The target is a bacterial toxin 35 domain-containing protein from Priestia: MLVQLQAMNENQIHHVIYGSRRSNHYWERLVPNRNWDEIDKIIRLVIKTGQDQKYKKIFKRTKRIEGEPVEVVYLQLKDGSYKLSNAWINFEGKTL

The starting design is a 66-residue minibinder: MSIEDFIYTVKDIKKEKILNASPKEKKKLFKEYLSIMKELEREMPELFEEEKDEVLAHAKELKSLL

Structure prediction before any mutation:
Amino acid sequence: MLVQLQAMNENQIHHVIYGSRRSNHYWERLVPNRNWDEIDKIIRLVIKTGQDQKYKKIFKRTKRIEGEPVEVVYLQLKDGSYKLSNAWINFEGKTL
Amino acid sequence: MSIEDFIYTVKDIKKEKILNASPKEKKKLFKEYLSIMKELEREMPELFEEEKDEVLAHAKELKSLL
């Protein structure tokens, strides 16, 4: 079964890779050069095989990949495809 | 997930749903956004204050799509 994601623009990709000034996403811990194609593969794996969690109407999937606690938030569309919203390595263990 | 990632993610999800919704559903989705942010402010007032300007900007953006 293929995991299909809607195309993302460059700003969305940049936010996933780097996060923000107050929220580092730590992707260098799994993908040292922050190559999006490699990060995208990890994200798709977590969507396919991760554990479901819910927080305040937000659904996310989590999975440890090579020991790193990856978290992914996405929207499942009516046609069965997905739209990625955000993804990160929760290295700091924040529990929101 | 950090509060900043939560705020970003809720806005992103709501924007997507609003863009694909009927006029009646757009208003409902916007009210849901406001409700979620008010709940966040009640639960984490100090952290929310640090992000209040971003939340206000997000609310203005979403309202403009109605």

The binder's first helix lies across target strands bearing Y55, I58, V73, L75, S85, N86 and W88, and reaches the loop holding target R22 and S23. Acidic residues on its second and third helices meet target K56 and R22, respectively. Every structure and outcome here is predicted by computation, and none is measured. Each trial is compared with the parent sequence, the best design so far.

Would S2A be expected to hurt the binder's grip on the target?

Prediction: No, binding should hold steady. Binder S2, in the opening loop, hydrogen-bonds to target S23, whereas alanine only grazes S23, K94 and L96. Binder E4 also loses its hydrogen bonds to target S20 and R22, so these bonds seem dispensable. The parent sequence stays.

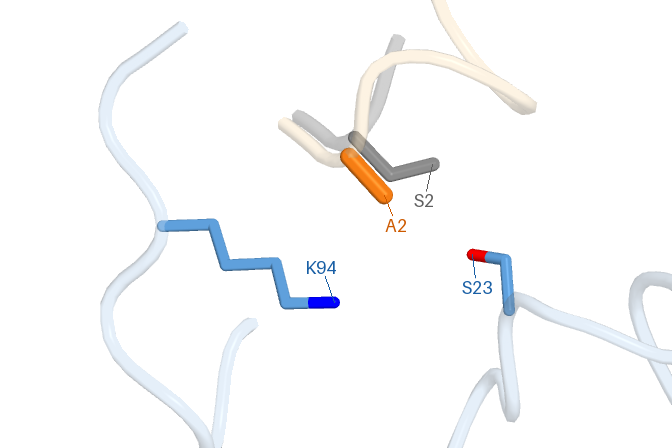
S2A beside target S23 and K94, with the old side chain gray, the new one orange and target residues blue. In every panel, a dashed line is a polar contact in that particular model; a bond that most other predictions lack is treated as absent in the text.

Do I36A and E43Q together improve predicted binding?

Prediction: No, it is neither better nor worse. In the binder's second helix, position 36 has no steady target contact either way, while Q43 replaces a salt bridge to target K56 with a hydrogen bond. Binder E39 loses its bridge to K56 too, perhaps offset by new packing of binder M1 and T9 on target I58. Neither swap is kept.

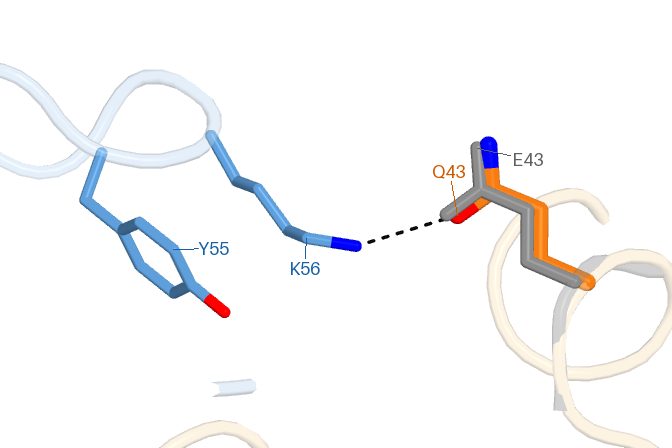
E43Q with target Y55 and K56.

Does F6R make the binder less effective in the model?

Prediction: Yes, far less effective. Binder F6, in the first helix, rests against target Y55, K56 and I58. The variant cannot be placed reliably, so its contacts are unknown, but a positive charge probably suits this largely nonpolar, lysine-bearing patch poorly. F6 stays.

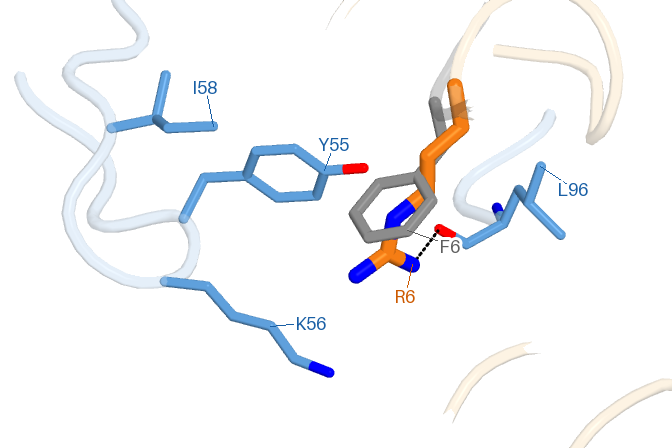
F6R with target Y55, K56, I58 and L96.

Is Y8R expected to enhance or reduce affinity?

Prediction: It is expected to reduce it. The ring of binder Y8, in the first helix, lies against target H15 and N86. With arginine the pose becomes uncertain, perhaps because a flexible, charged chain replaces that flat surface poorly. The swap is dropped.

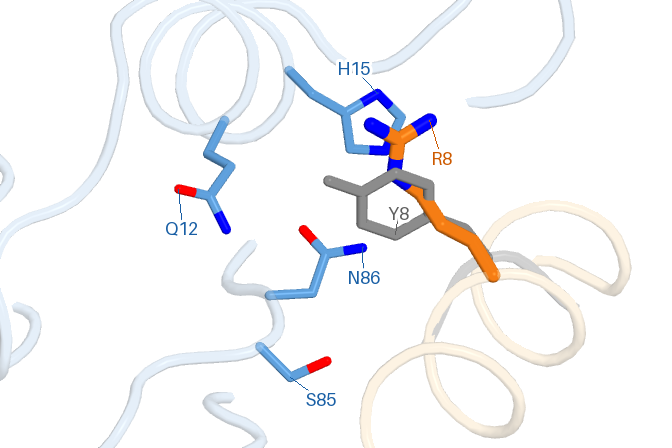
Y8R with target Q12, H15, S85 and N86.

True or false: the variant with Y33K and K52I and the parent sequence are predicted to bind about equally?

Prediction: False, the variant binds far worse. Binder Y33 and K52, in the second and third helices, make no steady target contact, so contacts do not explain the loss of a reliable pose. Either swap might disturb the binder's own fold, and both are discarded.

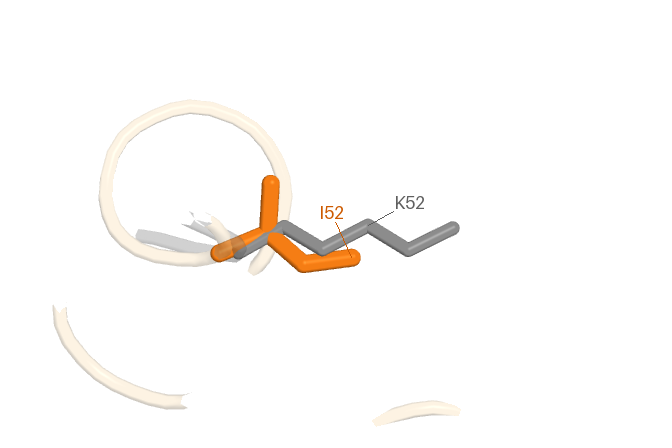
K52I, with the variant laid onto the earlier design's pose and no target residue near enough to draw.

Do E4R and Y8F together weaken or strengthen modelled binding?

Prediction: They weaken it, leaving the pose in doubt. In the first helix, binder E4 hydrogen-bonds to target S20 and the backbone of R22, so an arginine here may be repelled by R22. Y8F removes the hydroxyl from the ring beside target H15 and N86. Their effects cannot be separated, and neither is kept.

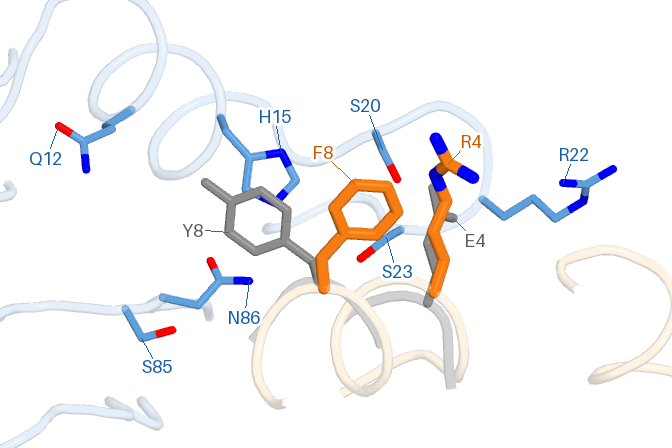
E4R and Y8F with target Q12, H15, S20, R22, S23, S85 and N86.

Would T9F be expected to loosen the binder's hold?

Prediction: Yes, it would weaken binding greatly. Binder T9, in the first helix, touches target V73 and hydrogen-bonds to N86. Phenylalanine cannot make that bond and is probably too bulky here. No dependable pose emerges, and T9 stays.

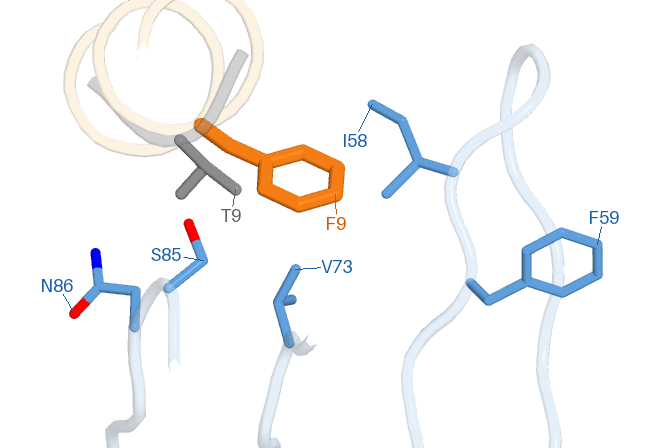
T9F with target I58, F59, V73, S85 and N86.

Do S2G and D5R together represent a predicted improvement?

Prediction: No, a regression, with no trustworthy pose. Binder D5, in the first helix, hydrogen-bonds to target S23, H25 and N86, a network that a long, positive arginine is unlikely to preserve. Since S2A is tolerated, D5R is the likelier cause, though glycine could also loosen the opening loop. Both are dropped.

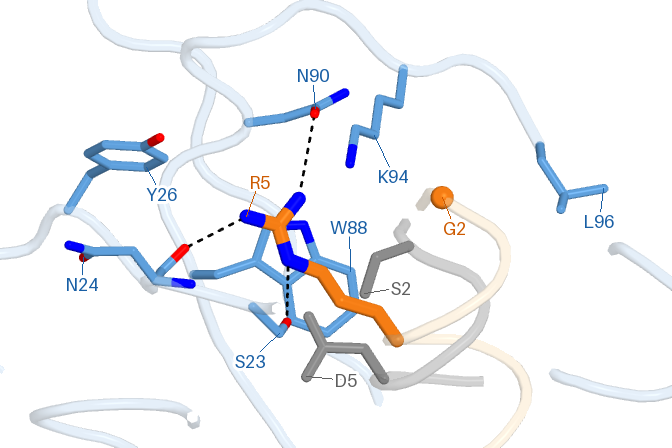
D5R and S2G with target S23, N24, Y26, W88, N90, K94 and L96.

Does T9Q render the binder less effective in the model?

Prediction: Yes, far less effective, and its placement is uncertain. Glutamine can form hydrogen bonds, but it reaches well beyond threonine. Taken with T9F, this suggests that the space by target V73 and N86 excludes large side chains, polar or not. The parent sequence stays.

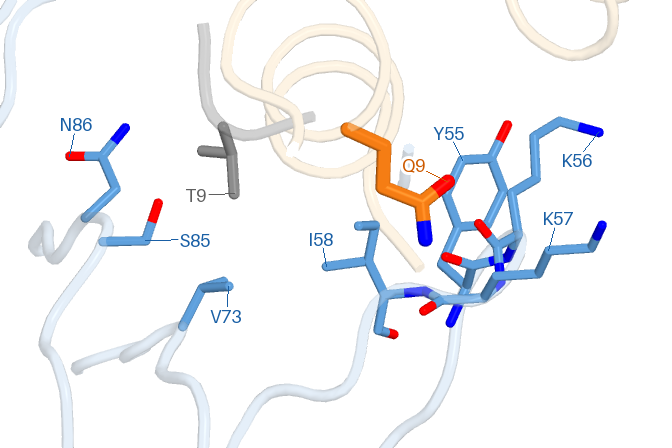
T9Q, with the variant laid onto the earlier design's pose, near target Y55, K56, K57, I58, V73, S85 and N86.

Is E51N expected to raise or lower affinity?

Prediction: It is expected to raise it. In the binder's third helix, a salt bridge to target R22 becomes a hydrogen bond from the shorter, neutral asparagine, while binder E4 loses its hydrogen bonds to target S20 and R22. These contacts do not readily explain the gain, but R22 evidently needs no charged partner at this position. E51N joins the parent sequence.

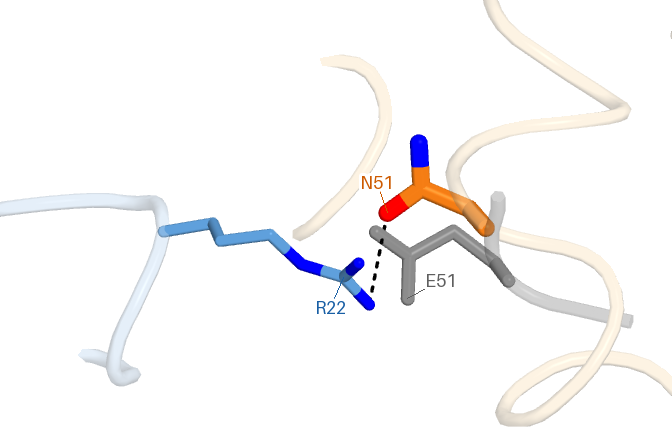
E51N with target R22.

True or false: E50W leaves predicted binding about the same?

Prediction: False, the variant binds far worse and has no reliable pose. Binder E50, in the third helix, hydrogen-bonds to target R22 through its backbone. Tryptophan could in principle do likewise, so its bulk or the lost negative charge may be responsible. E50 stays.

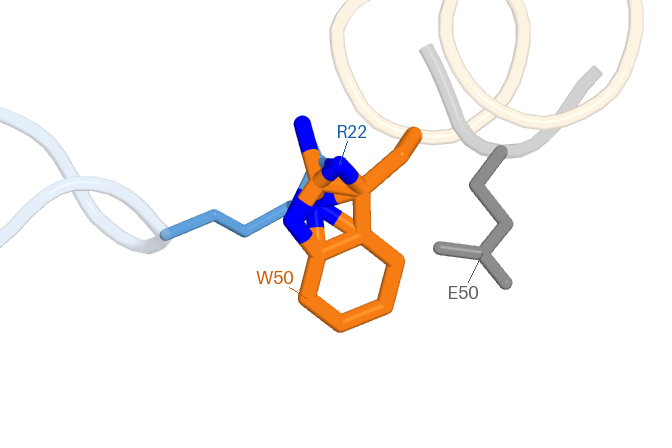
E50W with target R22.

Do V10L and L40I together weaken or strengthen modelled binding?

Prediction: They strengthen it. Binder L10, in the first helix, keeps valine's contact with target I58. In the second helix, L40 only brushes target L96, whereas I40 rests against K56. New salt bridges join binder E16 to target K83 and binder E32 to target K57. The helices may be better seated, though neither swap can be credited alone. Both enter the parent sequence.

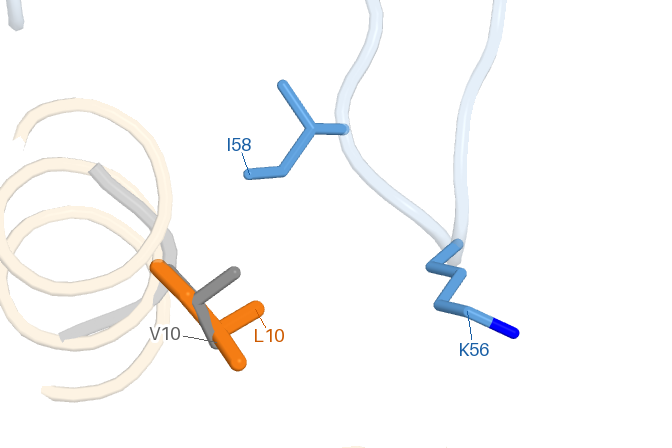
V10L with target K56 and I58.

Would L56N be expected to hurt the binder's grip?

Prediction: No, binding should hold steady. Binder position 56, in the third helix, makes no lasting target contact as either leucine or asparagine, which probably explains the indifference. The swap is not kept.

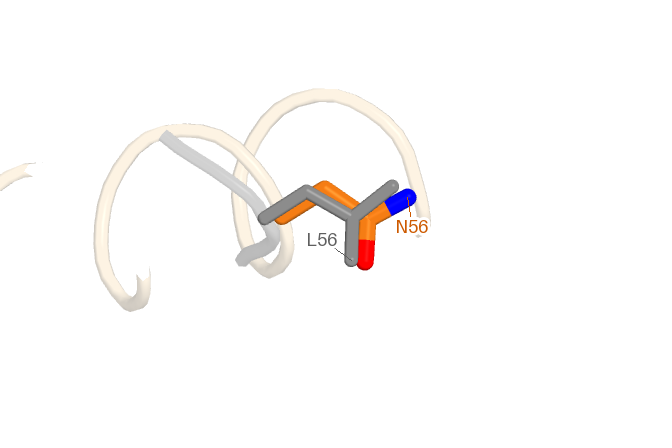
L56N, with no target residue near enough to draw.

Do F6I and E43G together improve predicted binding?

Prediction: No, they cause a large regression and an uncertain pose. Binder F6 now contacts target Y55, K56, I58 and L96, a spread that isoleucine may be too small to cover. Glycine removes binder E43's salt bridge to target K56 and may destabilize the second helix. Either could be responsible, and both are dropped.

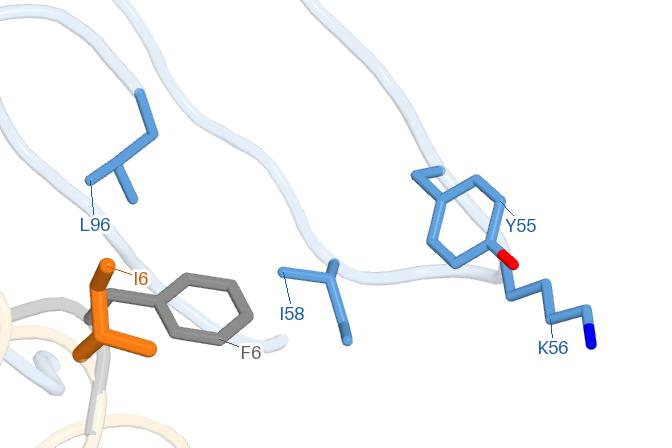
F6I with target Y55, K56, I58 and L96.

Does T9S make the binder less effective in the model?

Prediction: No, more effective. Serine keeps the contact with target V73 and the hydrogen bond to N86, although the contact with I58 goes, as does binder E16's salt bridge to target K83. Given the results for phenylalanine and glutamine, this site seems tight enough that shedding a methyl group helps. T9S is carried forward.

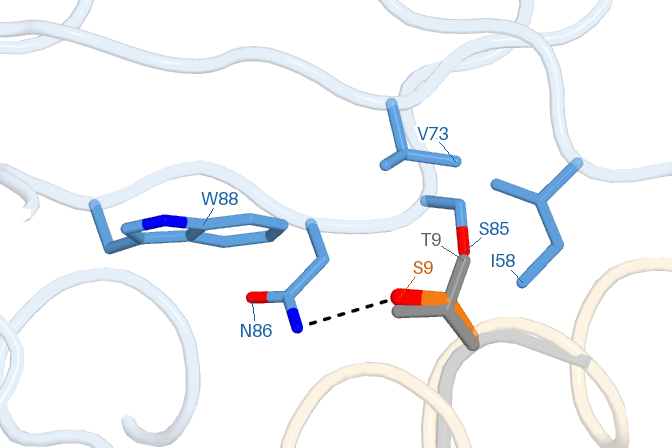
T9S with target I58, V73, S85, N86 and W88.

Is E16Y expected to enhance or reduce affinity?

Prediction: It is expected to enhance it. Binder E16, in the first helix, lies against target L75 and K83. Tyrosine keeps both contacts, adds L77 and hydrogen-bonds to target Q6. Its ring plausibly suits the leucines better than a carboxylate does, and binder D12 gains a salt bridge to target K83. E16Y is kept.

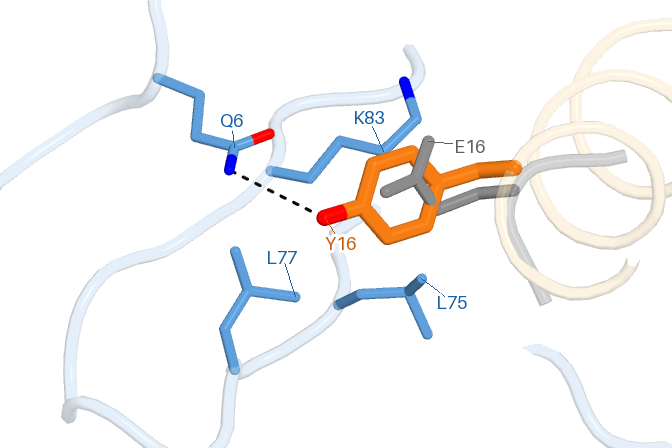
E16Y with target Q6, L75, L77 and K83.

The best design carries T9S, V10L, E16Y, L40I and E51N, and is predicted to bind far better than the start, with a confidently modelled interface: MSIEDFIYSLKDIKKYKILNASPKEKKKLFKEYLSIMKEIEREMPELFEENKDEVLAHAKELKSLL

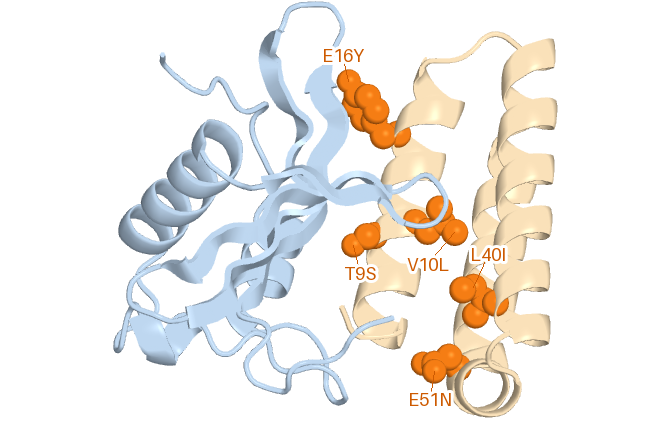
The final complex, with the target pale blue, the binder pale orange and side chains that differ from the start as orange spheres.

What, then, does this target want? The predictions favor an interface carried by the binder's first helix, with phenylalanine at 6 against target Y55, K56, I58 and L96, and tyrosine at 8 against H15 and N86. They favor a small serine at 9 to bond with target N86, and tyrosine at 16 to cover L75 and L77 while reaching Q6. Binder D5 holds a polar network with target S23, H25 and N86, though it is never changed alone.

The favored design also pairs leucine at 10 with isoleucine at 40, sets acidic residues opposite target K56 and K57, and meets target R22 with binder E50, E54 and a neutral N51. The predictions argue against large side chains at 9, tryptophan at 50 and arginine at 6 or 8, and less surely against arginine at 4 or 5. They also advise care away from the interface, where L56N is tolerated but Y33K with K52I is not.